# Side-chain replacements in a minibinder against a GreA/GreB domain protein

The target is a bacterial transcription elongation factor GreA/GreB C-terminal domain-containing protein.

Target sequence: MSVAFRRDGDEEHLEPKFEIPIPPGPNRVTARGLRLIGETIDALEKQIAAGGEEAAINALKRDLRYWQTRQITAELMPVPTGETVEFGTTVTFALGGRERTLSIVGDDEADPTNHRIAFSAPLARAMIGAEAAEWVAFNGKEDAIEVLKISATEAD

Starting binder: SKELKELKEKMDRNLELVLNGDDSLALVIEMLNEIYSKVRKFVRRSKNEEEVKELKEYYLEFLKKVEKQVKKDFGGKIASELYNFESQ

The predicted pose of the binder on its target:
């Protein structure tokens, strides 16, 4: 179930709190991502079984339903060839005079500070389909990103 | 104060991720909720009205920059649904 977070754009005194929606689109995962989903479910079940305040338990149960849905809908993706940028690749690229290396992973595996971005992130979407030495548009600029190196992301 | 400086730095780091396209929409929303919670707590606890005013102004500018980038990345309809902390 996805949660719409639509709100009126001229609200002045409301304290909006967005619920974390189920990501739209396919639930593509790496092998690591599938294991992490399972580990998250196990941890939540243990916390619920340990008991506690009703409000805290209800919050844990809501999280558990989210992760159970992610597990059921997960689509384990094959290991990419590394010829083009796609799900499961590690990409080295240049943007704005700065060279970066990151891995394209599933929505639940995203951790940008550790160089993992979701395949649905704007930067990933801009590069998907590109080959090494190809220039792609980004943020309204043509030839903004130069793709330098592509490989299959190593398992772990 | 140290708390004020740290919160402004957190906004700066998260804004960089948004501007560079690192965050999916779900991560942007999760980040906005976390930052809202921290800003709200600071405003409620602080007795220093100058710091509160400074933080509110910084936070509003942060939200405007995030909304602008979300509009580019995800469309105007979604961008209009982002939190706006301007009434106080």
């Amino acid at each position: 179930m996805s949660v719409a977070f639509r709100r009126d754009g001229d609200e002045e005194h409301l304290e909006p709190k967005f619920e974390i929606p189920i990501p739209p689109g396919p639930n593509r995962v790496t092998a690591r991502g599938l294991r992490l989903i399972g580990e998250t479910i196990d941890a939540l079940e243990k916390q619920i079984a340990a008991g506690g305040e009703e409000a805290a338990i209800n919050a844990l149960k809501r999280d558990l339903r989210y992760w159970q849905t992610r597990q059921i809908t997960a689509e384990l993706m094959p290991v990419p060839t590394g010829e083009t940028v796609e799900f499961g690749t590690t990409v080295t690229f240049a943007l704005g005079g700065r060279e970066r290396t990151l891995s394209i992973v599933g929505d639940d595996e995203a951790d940008p500070t550790n160089h993992r971005i979701a395949f649905s992130a704007p930067l990933a979407r801009a590069m998907i389909g590109a080959e090494a030495a190809e220039w792609v548009a980004f943020n309204g600029k043509e030839d903004a990103i130069e793709v330098l190196k592509i490989s299959a992301t190593e398992a772990d | 104060s140290k708390e004020l400086k740290e919160l402004k730095e957190k906004m700066d780091r998260n804004l960089e991720l948004v501007l560079n396209g690192d965050d999916s929409l779900a991560l942007v929303i999760e980040m906005l909720n976390e930052i809202y919670s921290k800003v709200r707590k600071f405003v409620r606890r602080s007795k220093n009205e100058e710091e509160v005013k400074e933080l509110k102004e910084y936070y509003l500018e942060f939200l405007k920059k995030v909304e602008k980038q979300v509009k580019k990345d995800f469309g105007g309809k979604i961008a209009s649904e982002l939190y706006n902390f301007e009434s106080q």

All structures and changes in binding described here are predictions, not measurements.

## Step 1: A26K+E30V

Together, A26K+E30V in helix 2 are expected to enhance affinity greatly. Binder Ala26 has no stable contact, whereas Lys26 lies against target Ile20, hydrogen-bonds to Tyr66 and forms a salt bridge with Asp108. Binder Glu30 only grazes target Ile20, while Val30 packs against it, and the binder shifts position.

Lysine's long hydrocarbon stem and charged tip seem suited to this mixed surface, and valine removes a charge beside a nonpolar residue. Neither replacement can be credited alone. The pair is kept, and this variant becomes the reference, the design that further replacements are made on and compared with.

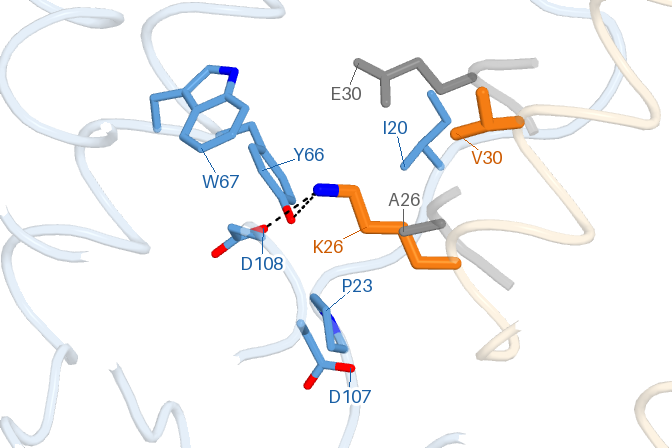
A26K+E30V near target Ile20, Tyr66 and Asp108, with old side chains gray, new ones orange and target residues blue. These views use one predicted model apiece and draw its polar contacts as dashes; the discussion ignores those that don't recur across predictions.

## Step 2: S24M+L60H

S24M+L60H is predicted to be strongly deleterious. In the reference, loop residue Ser24 brushes target Asp107, Ala118, Ser120 and Ala121, while Leu60 in helix 3 has no lasting target contact. The variant cannot be placed reliably on the target. Methionine may crowd the loop, or histidine may disturb the binder's fold. Both are discarded.

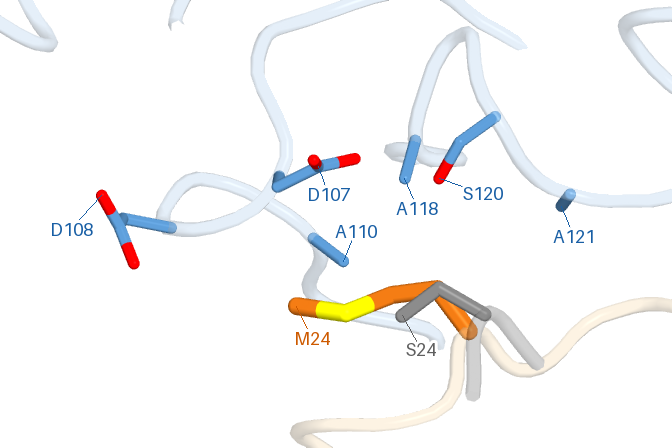
S24M with target Asp107, Ala118, Ser120 and Ala121.

## Step 3: L60M

L60M is predicted to be neutral and is not kept. Neither side chain engages the target consistently, although the binder moves and its Glu86 gains a salt bridge to target Lys17. Tolerance of another hydrophobic residue here does not tell us whether histidine is tolerated.

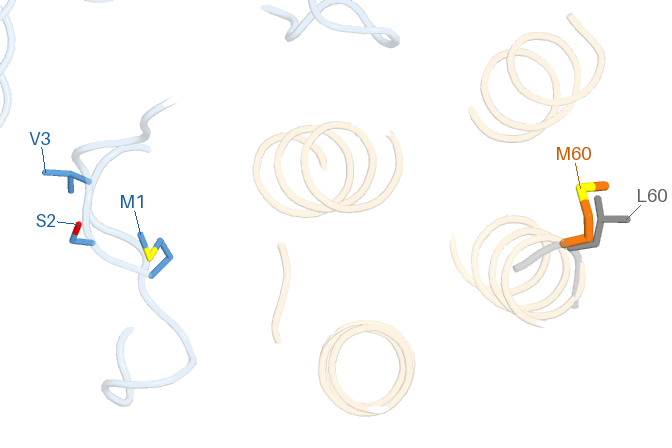
L60M with target Met1, Ser2 and Val3.

## Step 4: D22M

The loop replacement D22M outperforms the reference in silico. Binder Asp22 pairs with target Arg100 and rests on Pro112. Met22 gives up the salt bridge but contacts target Leu102 and Ile117 as well as Pro112, suggesting that covering this nonpolar patch is worth more than the charge pair. As the binder resettles, its Lys26 reaches target Pro23 and its Leu82 leaves target Phe18. Met22 is carried forward.

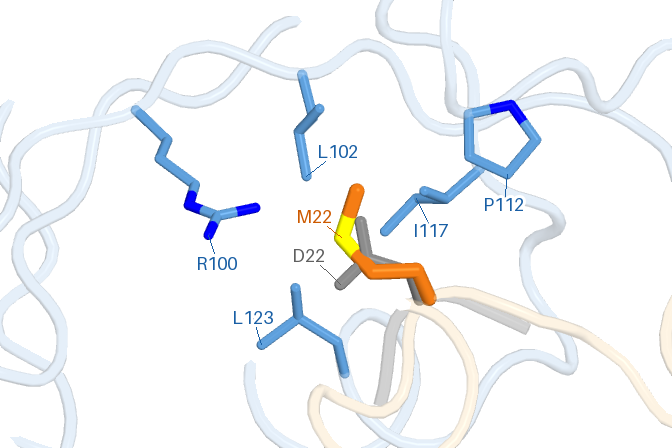
D22M among target Arg100, Leu102, Pro112, Ile117 and Leu123.

## Step 5: D23L

At the next loop position, D23L is predicted to be neutral. Leucine, like aspartate, only skims target Pro112, Ala121 and Pro122, so it probably buries little surface. Elsewhere, binder Asn33 gains packing with target Lys17, and binder Leu82 with target Phe18, without net benefit. Asp23 stays.

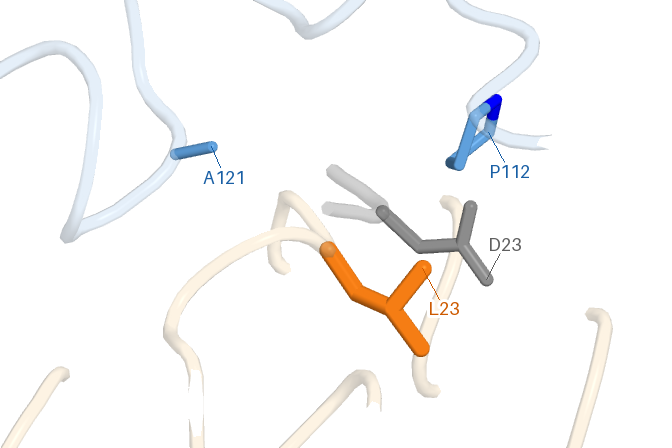
D23L beside target Pro112 and Ala121.

## Step 6: L82V+Q88K

L82V+Q88K is expected to leave affinity about the same. Position 82 in helix 4 has no persistent contact before or after, and the new terminal lysine only just reaches target Lys17. Binder Phe85 loses its packing against Lys17 at no evident cost. Neither replacement is retained.

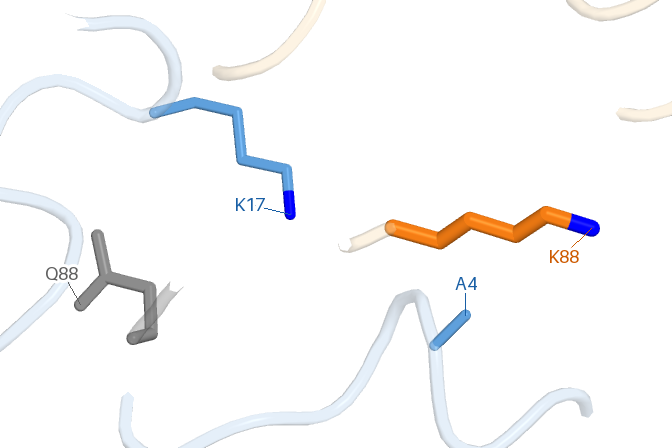
Q88K near target Ala4 and Lys17, with the old binder overlaid on the new pose.

## Step 7: E86F

E86F in helix 4 is computed to be favorable. Binder Glu86 lies against target Lys17, whereas Phe86 meets target Phe18, plausibly adding to the hydrophobic cover around that ring. The binder also shifts: its Asn33 packs against target Lys17, and its Ser37 and Arg40 against target Glu15. Binder Lys26 loses target Pro23, and Asn33 loses a hydrogen bond to the Lys17 backbone. The gain may reflect both the aromatic contact and this rearrangement. Phe86 joins the reference.

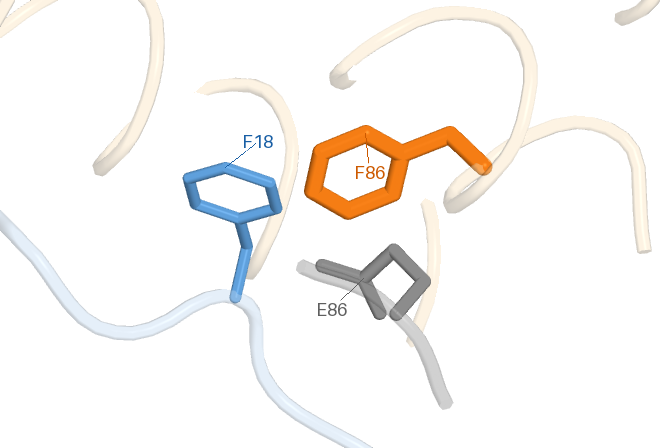
E86F beside target Phe18, with the old binder overlaid on the new pose.

## Step 8: D23L

Repeated on the updated reference, D23L is again predicted to be neutral. Its contacts with target Pro112, Ala121 and Pro122 remain marginal, while binder Met22 loses target Pro112 and binder Ile78 loses target Phe18. The replacement is set aside.

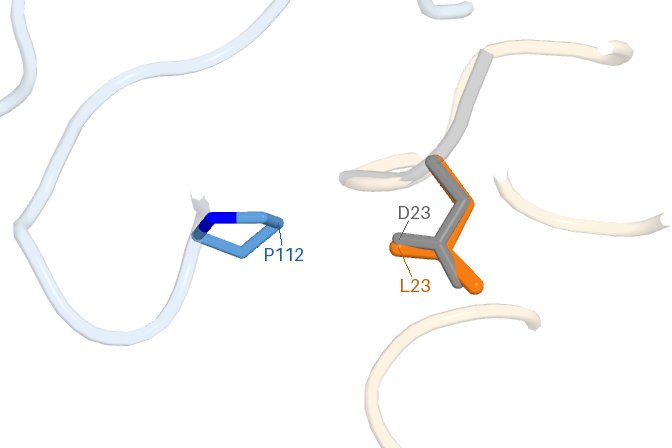
D23L beside target Pro112.

## Step 9: K41M

K41M in helix 2 performs much like the reference in silico and is not adopted. Binder Lys41 makes only glancing contact with target Glu15, and methionine has no steady partner, so this charge appears to contribute little.

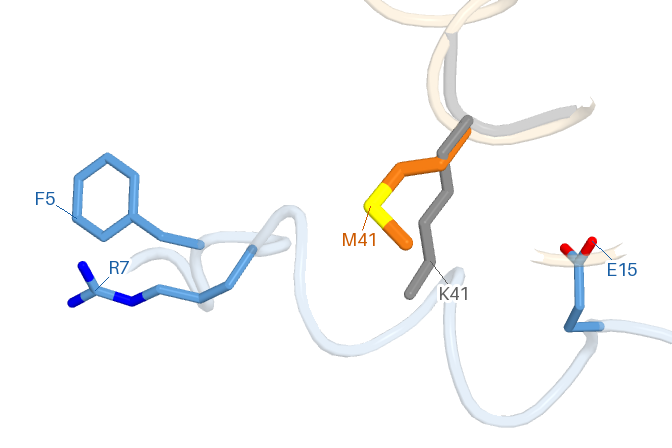
K41M with target Phe5, Arg7 and Glu15.

## Step 10: M22L

No clear change in affinity is expected from M22L. Leucine keeps the loop's contacts with target Pro112 and Ile117 and trades Leu102 for Leu123. The patch seems to accept either aliphatic shape. The reference retains Met22.

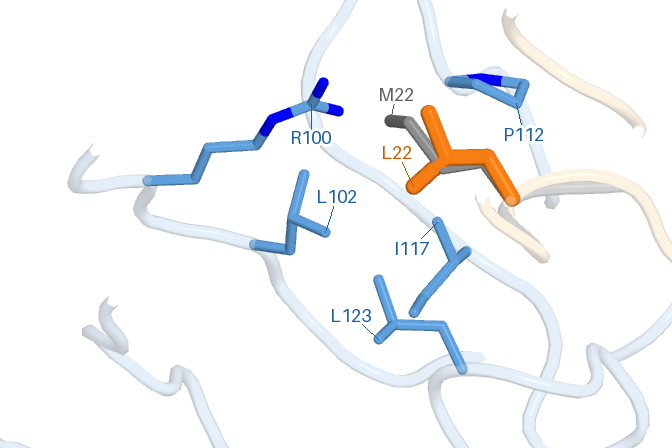
M22L among target Arg100, Leu102, Pro112, Ile117 and Leu123.

## Step 11: L27W

L27W in helix 2 is predicted to be neutral. Binder Leu27 covers target Ala110 and Pro112, while tryptophan keeps only Pro112, which binder Leu17 now also packs against. The larger ring offers no apparent advantage, and Leu27 stays.

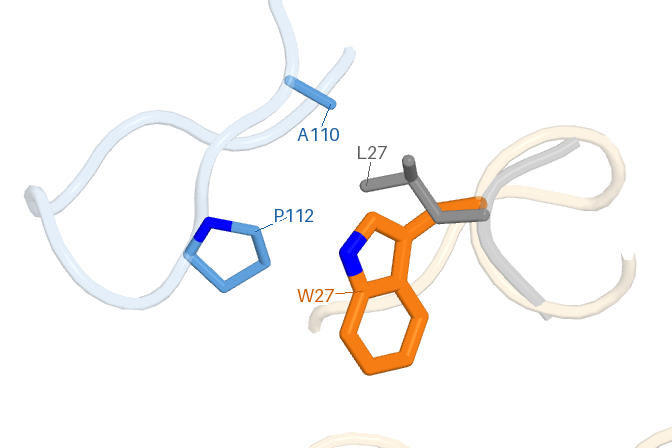
L27W beside target Ala110 and Pro112.

## Step 12: D23K+F85M

D23K+F85M is expected to reduce affinity sharply. In the reference, Asp23 sits at the fringe of the interface, while Phe85 in helix 4 lies across target Pro16, Lys17 and Phe18. No dependable bound arrangement emerges for the variant. Losing the broad aromatic face is a plausible cause, since position 23 tolerates leucine, but reversing the charge there could also matter. Both replacements are dropped.

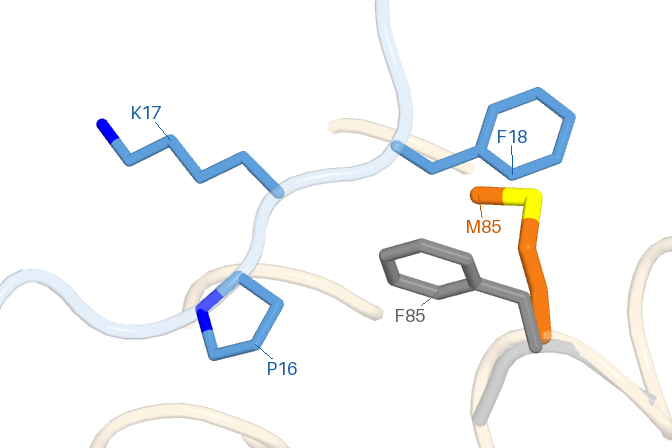
F85M near target Pro16, Lys17 and Phe18, with the variant overlaid on the earlier design's pose.

## Step 13: L17F

L17F in helix 1 roughly matches the reference in silico. Binder Leu17 hardly reaches target Pro112, whereas phenylalanine rests on Pro112 and Thr113. Binder Glu16 also gains a salt bridge to target Arg100. The contacts do not explain the lack of benefit, and the reference is unchanged.

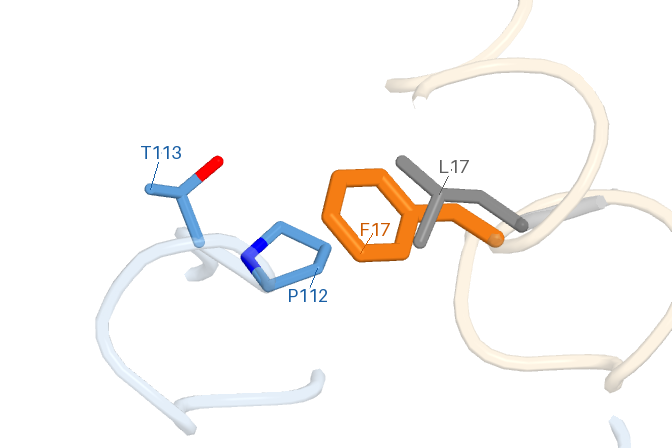
L17F beside target Pro112 and Thr113.

## Step 14: F74E

F74E in helix 3 is computed to be unfavorable. Binder Phe74 sits against target Pro122, while glutamate contacts target Pro21 in a shifted complex. Binder Tyr36 and Phe85 gain contacts with target Glu15, and binder Leu17 with target Pro112, but helix 2 loses packing along target Glu15, Pro16 and Lys17. Aromatic rings pair well with proline, and a carboxylate is probably a poor substitute. Phe74 stays.

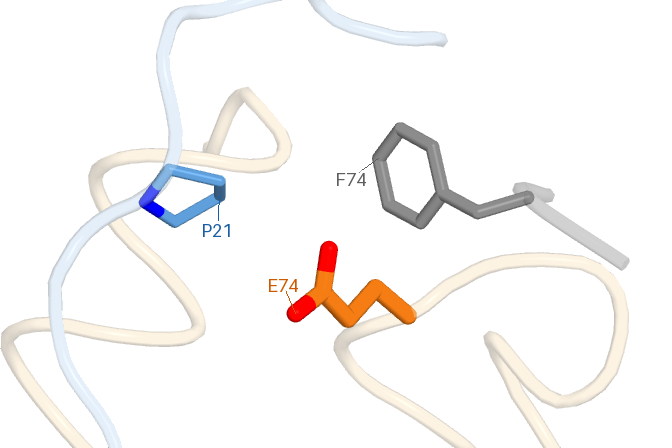
F74E near target Pro21, with the old binder overlaid on the new pose.

## Step 15: L27I+I78L

L27I+I78L is predicted to be neutral. Binder Ile27 preserves the packing with target Ala110 and Pro112. In helix 4, Leu78 loses the contact that isoleucine makes with target Phe18, while binder Glu16 gains a salt bridge to target Arg100. These effects may be small or may cancel. Neither replacement is kept.

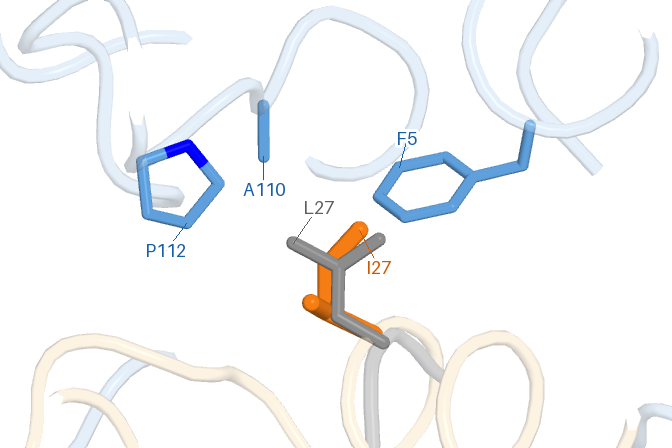
L27I with target Phe5, Ala110 and Pro112.

## Step 16: I78V

I78V is expected to have little effect on affinity and is not carried forward. The shorter valine no longer holds target Phe18. This contact appears dispensable, perhaps because other binder residues surround the same ring.

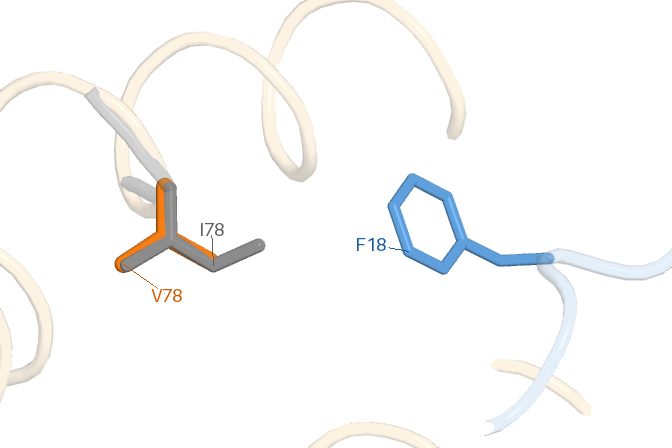
I78V beside target Phe18.

## Step 17: D23A+K41R

D23A+K41R is predicted to be neutral. Binder Ala23 still brushes target Ala121 and Pro122, and Arg41, like lysine, only grazes target Glu15. Packing against target Pro112 is gained by binder Leu17 and lost by Met22, while binder Leu27 leaves target Ala110. Both replaced positions look peripheral, and the reference stands.

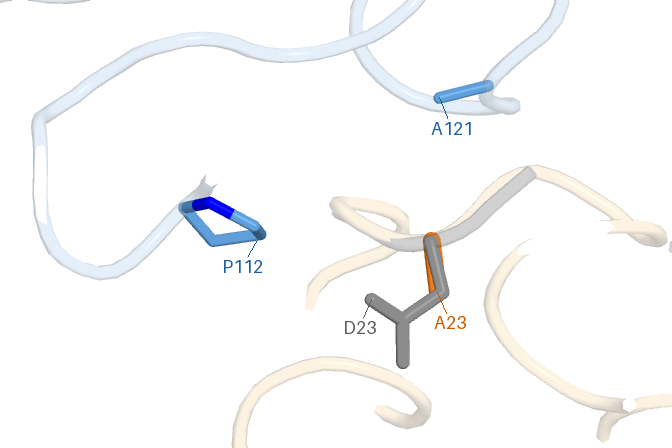
D23A beside target Pro112 and Ala121.

## The resulting design

The best design is the reference from step 7, carrying D22M+A26K+E30V+E86F. It outperforms the starting binder in silico by a wide margin, and its interface is modelled with confidence.

Final binder: SKELKELKEKMDRNLELVLNGMDSLKLVIVMLNEIYSKVRKFVRRSKNEEEVKELKEYYLEFLKKVEKQVKKDFGGKIASELYNFFSQ

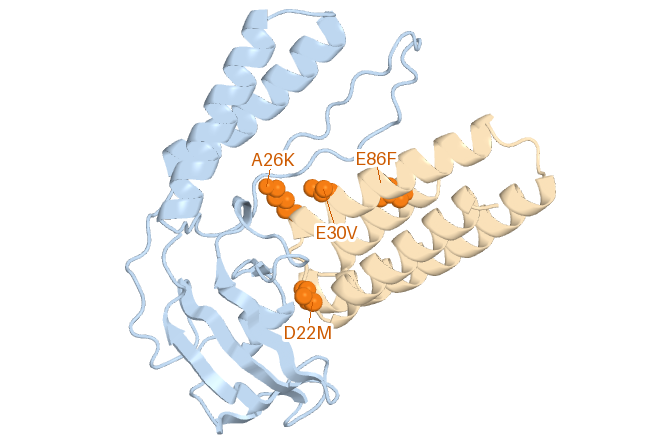
The whole final complex, with the target pale blue, the binder pale orange and side chains that differ from the start as orange spheres.

## What this target wants from a binder

The predictions favor hydrophobic cover on the target's loops and the neighboring strands. Binder position 22 suits methionine or leucine against target Pro112 and Ile117. Phenylalanine is preferred to glutamate both at binder position 86, facing target Phe18, and at 74, facing target Pro122. Binder Phe85, spanning target Pro16 to Phe18, is probably worth preserving, although it is changed only as part of a pair.

The largest predicted gain comes from binder Lys26 and Val30 together, which offer a positive charge to target Asp108, a hydrogen bond to Tyr66 and nonpolar surface to Ile20. Other polar contacts frame the final model but are not probed by replacement: binder Glu16 with target Arg98, binder Arg40 and Arg44 with target Glu15, binder Asn33 with the target Phe18 backbone, binder Leu19 and Gln69 with target Asn139, and a backbone hydrogen bond from binder Gly21 to target Leu123.

Extra bulk at binder positions 17 and 27 brings no predicted gain, nor do the replacements tried at 41, 78, 82 and 88. Position 23 accepts leucine or alanine without benefit. The predictions argue against an acidic side chain at 74 and, most strongly, against the combinations S24M+L60H and D23K+F85M.